The target is a Spo0E-like sporulation regulatory protein from Bacillus, or possibly one domain of it. The site is a helical surface where hydrophobic side chains lie among polar and charged ones, and the binder is a nanobody.

Target sequence: MGIHTKKFINNLEQKITFCLGKVLRSLQYDEKHTSNQVIQNIINDINIMMSLIEVYMVIEEESIKELKHLHTQLIETRSYIETEYERLQVSS

Starting nanobody: QVQLVESGGGPVEAGGSLRLSCAASGRTAVVFSMAWFRQAPGKEREFLSVLGFLPPRTSIADSVKGRFTMSRDPAKITVYLQMNGLKPEDTAVYYCAAKTSGIFSISPREDEYDDWGQGTQVTVSS

Predicted structure:
């Protein structure tokens, strides 16, 4: 794996951890309901990170497997957040 | 930096069942995943199962698949290990571990877990 791709993946993992940590803190510590704006910001950040991965998958053949794995994880996480948010709105 | 408190271990007859619990406390860290490991006398620590919290998903070691099931309490940071069809070879100290750093991946590697419980003894008599 090239040194630039490894740095990109490490930076991306840090951003993912920070972004999703906000969601987990809300879920695990029963803080007030997460606002629509906070959820939209998280979804937007996930979409941006996915777009960056897609670009890197075109140009970085050596890291495609790892990049695909991260991309799949983001898709699954986005779907879960969207589903959980809809359930909370319906049940209130 | 979470404190893990395990419970539910003890003696049990072969063929019996036990449910282990692990509760996380200390509200300074977010928990990404929690895992169960065990260590039998004279053996290396063995991965059993892991549950990731976002998205919620589980993975279980082939050696115990079909007999052990991992679950969580949705109201708190607590996980369970339901152990059925217990055998004498399941005798071990069972450990709970928590991952509070890195990305939200689930992993069988013990060096990826930041906090560990003291362990609870399970003894299966024949």
């Amino acid at each position: 794996m090239g040194i630039h791709t490894k740095k990109f993946i490490n930076n991306l993992e840090q951003k993912i951890t920070f972004c999703l940590g906000k969601v987990l803190r809300s879920l695990q510590y029963d803080e007030k309901h997460t606002s629509n704006q906070v959820i939209q910001n998280i979804i937007n950040d996930i979409n941006i990170m996915m777009s960056l991965i897609e670009v890197y998958m075109v140009i970085e053949e050596e890291s495609i497997k790892e990049l695909k794995h991260l991309h799949t994880q983001l898709i699954e996480t986005r779907s879960y957040i969207e589903t959980e948010y809809e359930r909370l709105q319906v049940s209130s | 930096q979470v404190q893990l408190v395990e419970s539910g271990g003890g003696p049990v007859e072969a063929g019996g069942s036990l449910r282990l619990s692990c509760a996380a406390s200390g509200r300074t860290a977010v928990v990404f995943s929690m895992a169960w490991f065990r260590q039998a006398p004279g053996k290396e620590r063995e991965f059993l199962s892991v549950l990731g919290f976002l998205p919620p998903r589980t993975s279980i070691a082939d050696s115990v698949k079909g007999r052990f099931t991992m679950s969580r309490d949705p109201a708190k940071i607590t996980v369970y290990l339901q152990m059925n069809g217990l055998k004498p070879e399941d005798t071990a100290v069972y450990y709970c571990a928590a991952k509070t750093s890195g990305i939200f991946s689930i992993s069988p590697r013990e060096d990826e877990y930041d906090d560990w419980g003291q362990g609870t003894q399970v003894t299966v008599s024949s």

Every structure and every effect on binding described here is computed, not measured. Numbering runs sequentially along each chain, without an antibody scheme. Each design changes the binder and is compared with the template, the best design so far, which it replaces only if it fares better.

The first design, V30S+F32V, alters CDR1, where Val30 rests on the target's Leu24 and Arg25, and Phe32 on its Thr17 and Leu24. The pair likely disfavors complex formation strongly. No reliable placement emerges, perhaps because both smaller side chains offer less nonpolar surface to cover the target's Leu24.

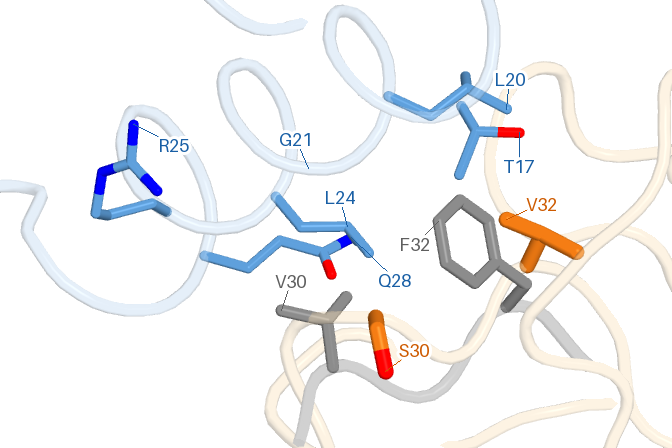
V30S+F32V near the target's Thr17, Leu24 and Arg25, with old side chains gray, new ones orange and target residues blue. Only one of the repeated predictions is pictured each time, with dashes for its possible hydrogen bonds; the description keeps to bonds found in a majority of the models.

V31G+R57W+S105T spans all three loops. Val31 hydrogen-bonds through its backbone to the target's Gln28, Arg57 forms a salt bridge with its Glu76, and Ser105 grazes its Gln73. The predicted effect is to weaken binding greatly. The binding mode is uncertain, but tryptophan cannot supply the charge pair, and glycine may make CDR1 too flexible.

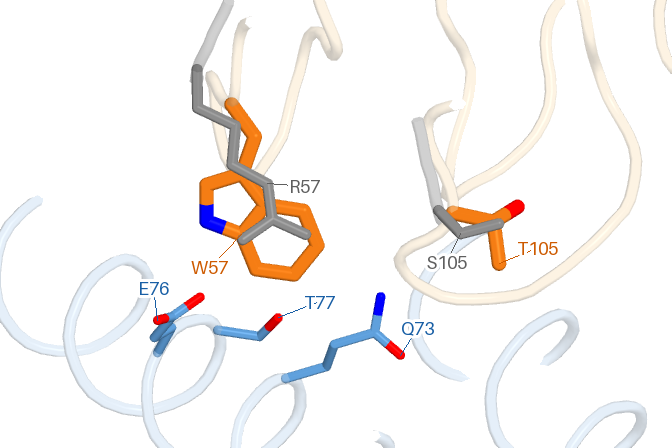
R57W+S105T laid onto the template's pose, near the target's Gln73, Glu76 and Thr77.

In G26K+R27G, the CDR1 residue Gly26 only brushes the target's Tyr29, while Arg27 lies against it and hydrogen-bonds to its backbone. The modelled grip tightens, and this design becomes the template. Lys26 makes no lasting contact and Gly27 little, but the binder's Thr28 and Phe104 gain backbone hydrogen bonds to the target's Arg25 and Thr17, respectively. Moving the glycine may let the binder settle differently.

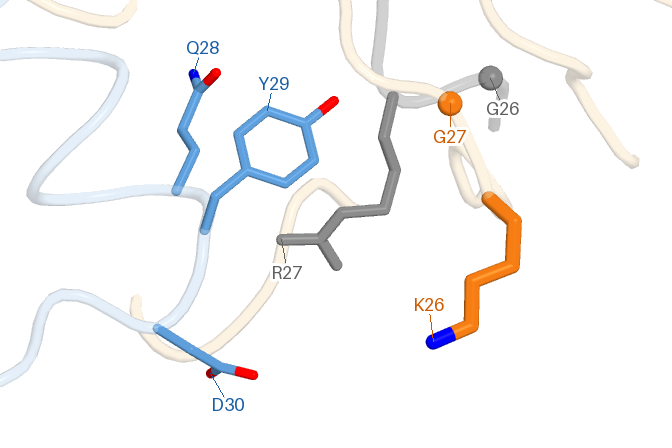
G26K+R27G beside the target's Gln28, Tyr29 and Asp30.

F53R+I103V replaces a CDR2 ring that skims the target's Leu24 and Gln28, and a CDR3 side chain resting on its Glu13 and Gln14. Complex formation is likely much less favorable. The binder finds no dependable position, possibly because arginine brings a charge close to the target's hydrophobic Leu24.

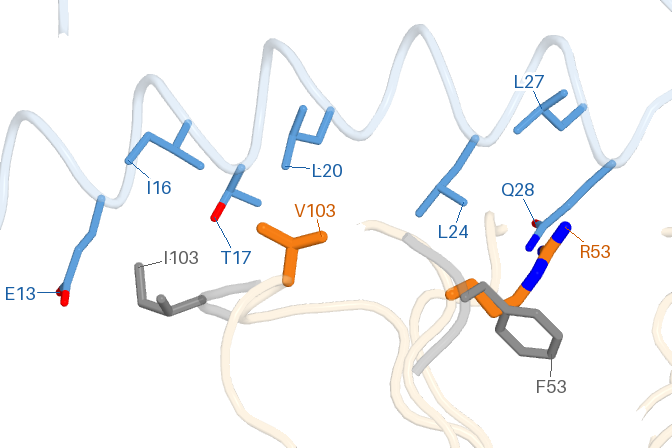
F53R+I103V laid onto the template's pose, near the target's Glu13, Leu24 and Gln28.

P55W+G102L enlarges two lightly engaged residues, Pro55 by the target's Thr77 and Tyr80, and Gly102 by its Thr17. Binding is predicted to weaken. Both new side chains make only glancing contacts, and the binder's Phe104 loses its hydrogen bond and packing with the target's Thr17. The added bulk may displace CDR3.

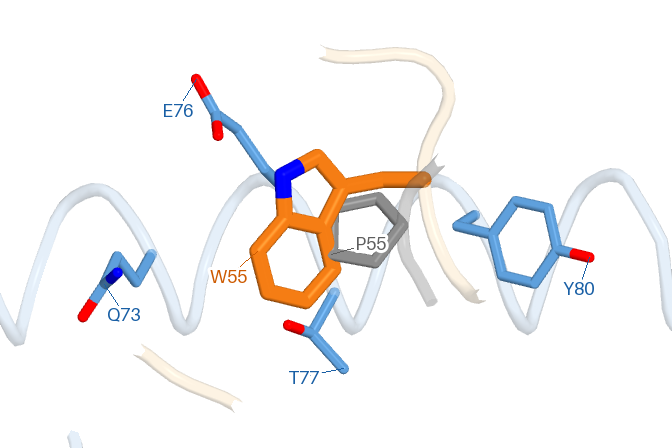
P55W beside the target's Gln73, Glu76, Thr77 and Tyr80.

F53G+G102K removes the ring near the target's Leu24 and Gln28 and adds a long side chain near its Thr17. The computed grip loosens. Gly53 has no stable contact and Lys102 only a faint one. Although the binder's Leu54 and Ile103 gain contacts, its Phe104 again lets go of the target's Thr17, suggesting that the loop sits better with glycine at 102.

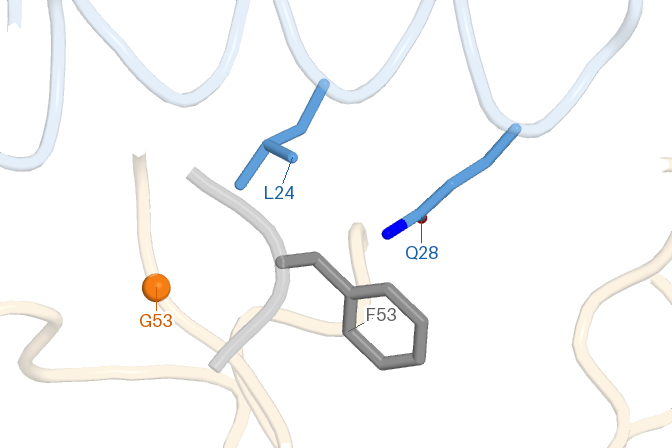
F53G beside the target's Leu24 and Gln28.

P56Q+R57H changes the CDR2 residues that lie on the target's Tyr80 and pair with its Glu76. This likely disfavors complex formation. His57 hydrogen-bonds to the target's Gln73 instead, and Gln56 merely grazes its Glu76. Despite new packing by Val30 and Phe53, the binder's Leu54 leaves the target's Leu20, Val23 and Leu24, a hydrophobic loss that may add to that of the salt bridge.

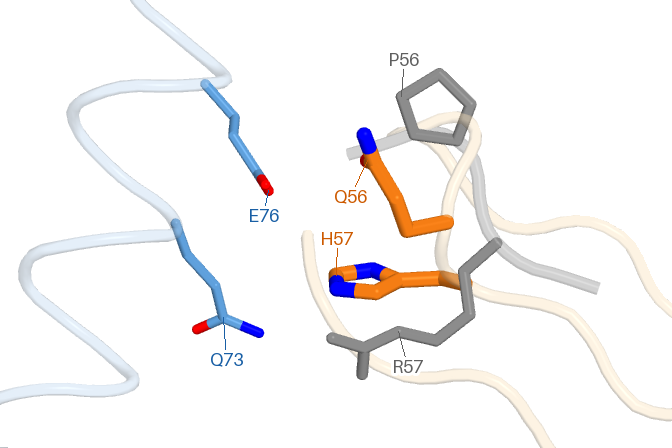
P56Q+R57H near the target's Gln73 and Glu76, with the old binder laid onto the new pose.

L54I+F104W alters two hydrophobic contacts. Leu54 covers the target's Leu20, Val23, Leu24, Thr77 and Tyr80, while Phe104 meets its Thr17, Leu20 and Leu24. Predicted binding strengthens, and both changes enter the template. Ile54 keeps most of that patch and reaches the target's Ile81. Trp104 retains the backbone bond to the target's Thr17 and extends to its Glu13, Ile16 and Gln73. Broader coverage may help, though neither change is tested alone.

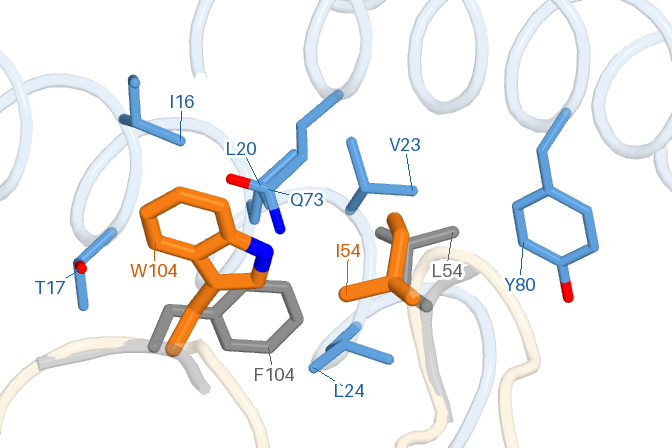
L54I+F104W among the target's Ile16, Thr17, Leu20, Val23, Leu24 and Tyr80.

G27R+W104H restores arginine where Gly27 now makes a backbone hydrogen bond to the target's Tyr29, and shrinks the ring spread across its Glu13, Ile16, Thr17, Leu20 and Gln73. The modelled grip slackens. Arg27 lies against the target's Tyr29, His104 scarcely reaches its Glu13, and the binder's Thr28 loses its bond to the target's Arg25. That bond appeared when Arg27 was removed, so the cost may lie partly in CDR1.

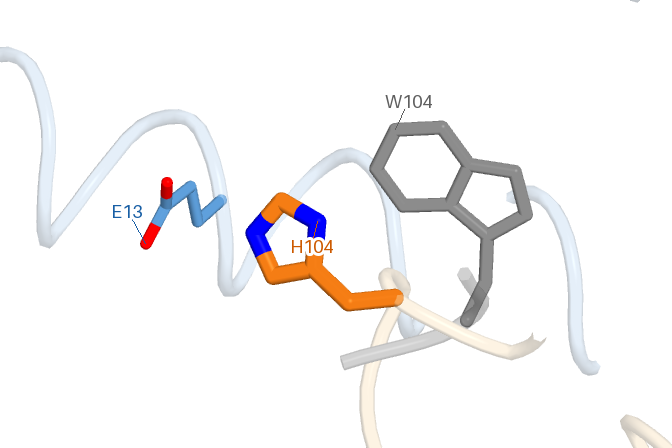
W104H near the target's Glu13, with the old binder laid onto the new pose.

I103V+W104H+S105L rebuilds part of CDR3. Ile103 rests on the target's Glu13 and Gln14, Trp104 covers the surface around its Thr17, and Ser105 has no consistent partner. The combination likely favors complex formation and becomes the template. His104 again contributes little contact, but Val103 lies on the target's Glu13 and Ile16 and hydrogen-bonds through its backbone to Gln73. Leu105 brushes the target's Leu20, which the binder's Phe32 now also covers. Since I103V and W104H each appeared in a poorer design, their value seems to depend on context.

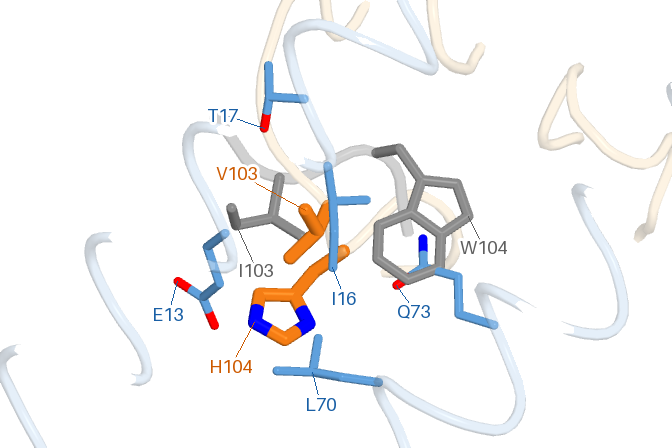
I103V+W104H near the target's Glu13, Ile16 and Gln73, with the old binder laid onto the new pose.

V30E+G102N puts polar groups where Val30 contacts the target's Leu24 and Arg25, and Gly102 skims its Thr17 and Leu20. Binding is expected to weaken sharply. No trustworthy complex results. Glutamate could in principle pair with the target's Arg25, but may be poorly tolerated against its Leu24, and asparagine may crowd CDR3.

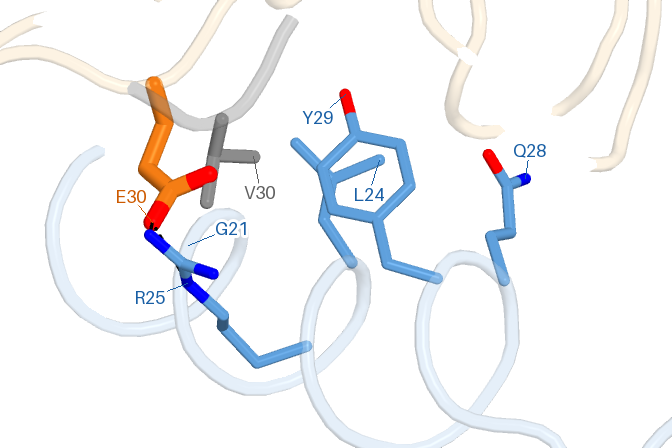
V30E beside the target's Leu24 and Arg25.

V31N+F53H+P55M changes Val31, backbone-bonded to the target's Gln28, Phe53, at the edge of its Leu24, Gln28 and Tyr80, and Pro55, set against its Glu76 and Tyr80. The predicted grip is far looser. The placement is unresolved, leaving no contacts to explain the result, though losing proline may relax CDR2.

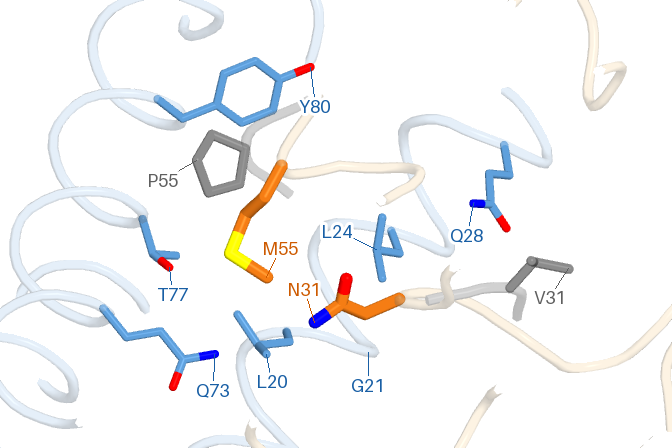
V31N+P55M laid onto the template's pose, near the target's Gln28, Thr77 and Tyr80.

F53Y+R57H adds a hydroxyl to the ring by the target's Leu24, Gln28 and Tyr80, and replaces the partner of its Glu76. This likely disfavors the complex by a wide margin. Tyr53 keeps the same light contacts, but His57 finds no steady partner, and the binder's Val103 loses its hold on the target's Ile16 and Gln73. The missing salt bridge is a plausible cause, as histidine is shorter and mostly uncharged.

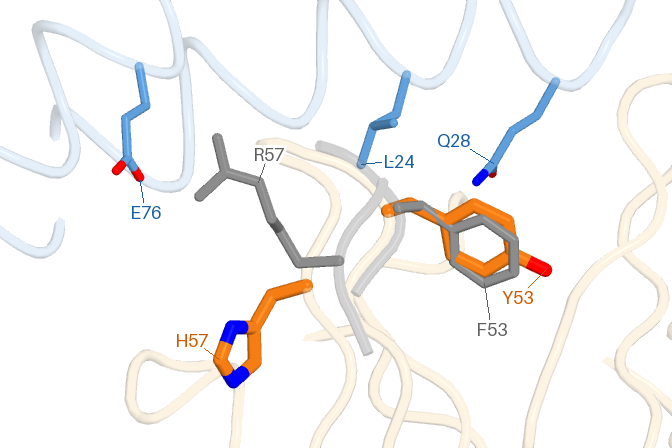
F53Y+R57H beside the target's Leu24, Gln28 and Glu76.

V30I+F32Q returns to CDR1, where Val30 meets the target's Leu24 and Arg25, and Phe32 spans its Thr17, Leu20, Gly21 and Leu24. Computed binding becomes much weaker, with no well-defined arrangement. Glutamine is the likelier cause, since an amide is a poor substitute for an aromatic ring on this largely nonpolar surface.

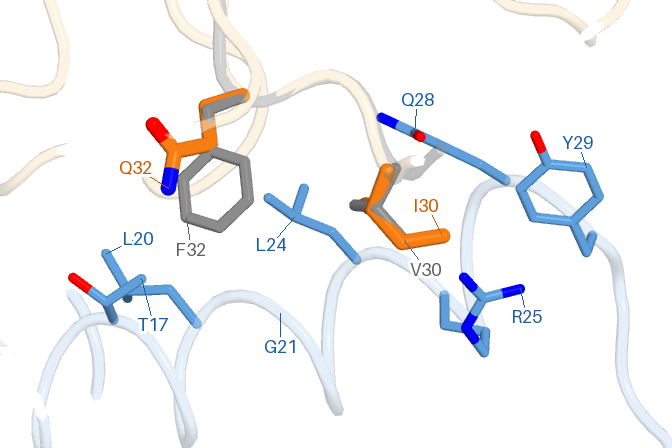
V30I+F32Q laid onto the template's pose, near the target's Thr17, Leu20, Gly21, Leu24 and Arg25.

F53L+R57Q again changes the ring bordering the target's Leu24 and the arginine paired with its Glu76. The modelled hold loosens considerably. Leu53 remains peripheral, Gln57 makes no lasting contact, and the binder's Pro55 leaves the target's Tyr80. A new hydrogen bond from His104 to the target's Glu13 apparently cannot make up for these losses.

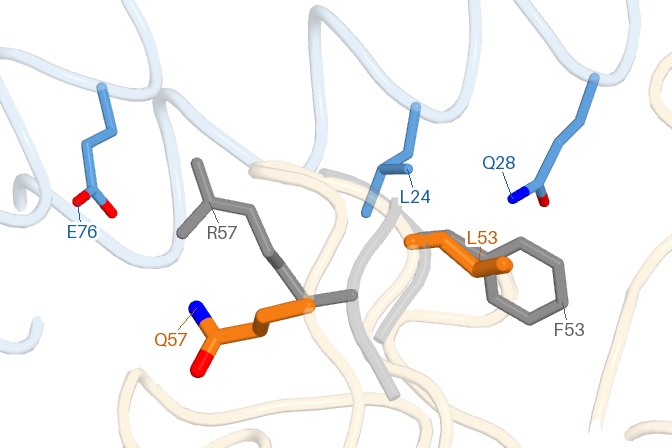
F53L+R57Q beside the target's Leu24, Gln28 and Glu76.

V31R+F32Y+P55N replaces the valine bonded to the target's Gln28, the ring over its Leu20 and Gly21, and the proline against its Glu76 and Tyr80. Complex formation is likely heavily disfavored. No credible docking is found. All three changes add polarity, which may suit this surface poorly, but their effects cannot be separated.

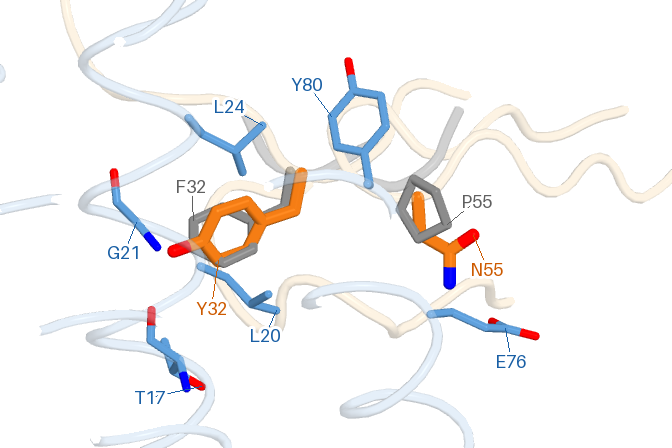
F32Y+P55N laid onto the template's pose, near the target's Leu20, Gly21, Glu76 and Tyr80.

V30I+V103K lengthens the valine on the target's Leu24 and Arg25, and the one on its Glu13 and Ile16 that also bonds to Gln73. Predicted binding falls steeply. Ile30 keeps its contacts and adds the target's Gly21. Lys103 forms a salt bridge with the target's Glu13 but gives up Ile16 and Gln73, so an exposed charge pair may be worth less than the packing and backbone bond it replaces.

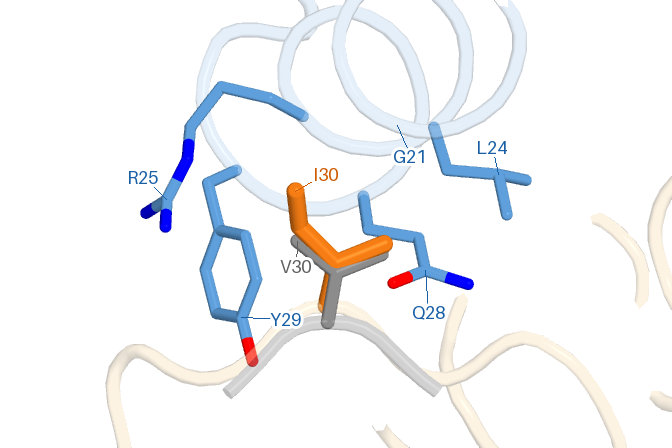
V30I beside the target's Gly21, Leu24 and Arg25.

G27A+G102T gives side chains to two glycines, which lightly touch the target's Tyr29 and its Thr17 and Leu20, respectively. The expected grip is much looser, and the binder's position is uncertain. These loops may need the close approach or backbone angles that glycine allows.

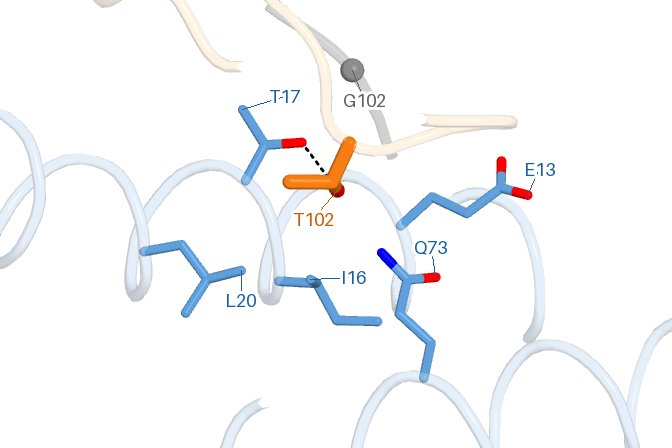
G102T near the target's Ile16, Thr17 and Leu20.

T28Q+P55R changes Thr28, backbone-bonded to the target's Arg25, and Pro55, which lies on its Glu76 and Tyr80. This likely disfavors complex formation markedly. Gln28 of the binder keeps the bond, and Arg55 gains a salt bridge to the target's Glu76. However, the binder's Ile54 loses the target's Val23 and Thr77, and its Val103 loses Ile16, again suggesting that added charge does not repay lost packing.

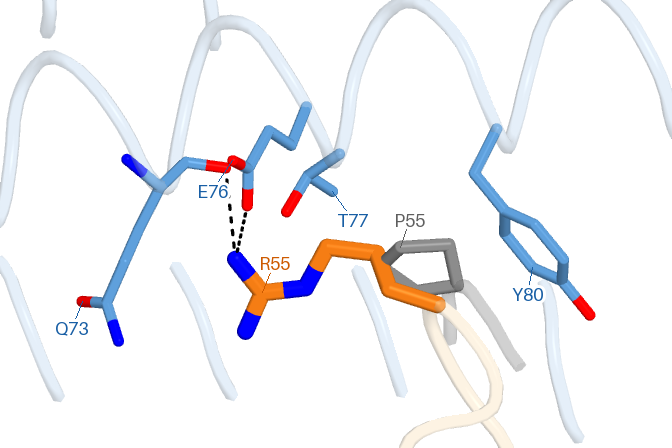
P55R beside the target's Gln73, Glu76, Thr77 and Tyr80.

The best design overall carries G26K+R27G+L54I+I103V+F104H+S105L. It is predicted to bind far better than the starting nanobody, with a confidently modelled interface.

Final nanobody: QVQLVESGGGPVEAGGSLRLSCAASKGTAVVFSMAWFRQAPGKEREFLSVLGFIPPRTSIADSVKGRFTMSRDPAKITVYLQMNGLKPEDTAVYYCAAKTSGVHLISPREDEYDDWGQGTQVTVSS

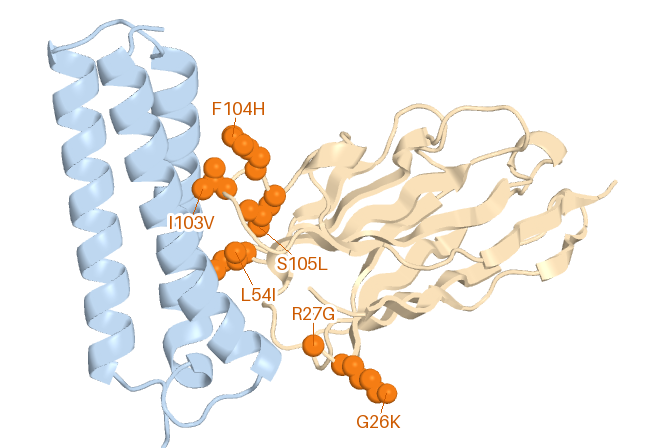
The final complex, with the target pale blue, the binder pale orange and side chains that differ from the start as orange spheres.

The predictions favor a binder that covers the target's Leu20, Val23 and Leu24 with nonpolar side chains: phenylalanine at 32, a branched aliphatic residue at 54 and valine at 30. Prolines at 55 and 56 lie against the target's Tyr80, and Arg57 supplies the long, positive partner for its Glu76. The backbone of binder residues 28, 29 and 31 bonds to the target's Arg25, Tyr29 and Gln28. In CDR3, a small hydrophobic residue at 103, alongside His104 and Leu105, packs against the target's Ile16 and bonds to its Gln73.

They also favor keeping glycine at 27 and 102 and phenylalanine at 53, despite their slight contacts. The things to avoid are polar replacements over the hydrophobic patch, loss of Arg57, and new salt bridges made at the expense of packing. Because every design combines changes, these preferences for individual positions remain inferences.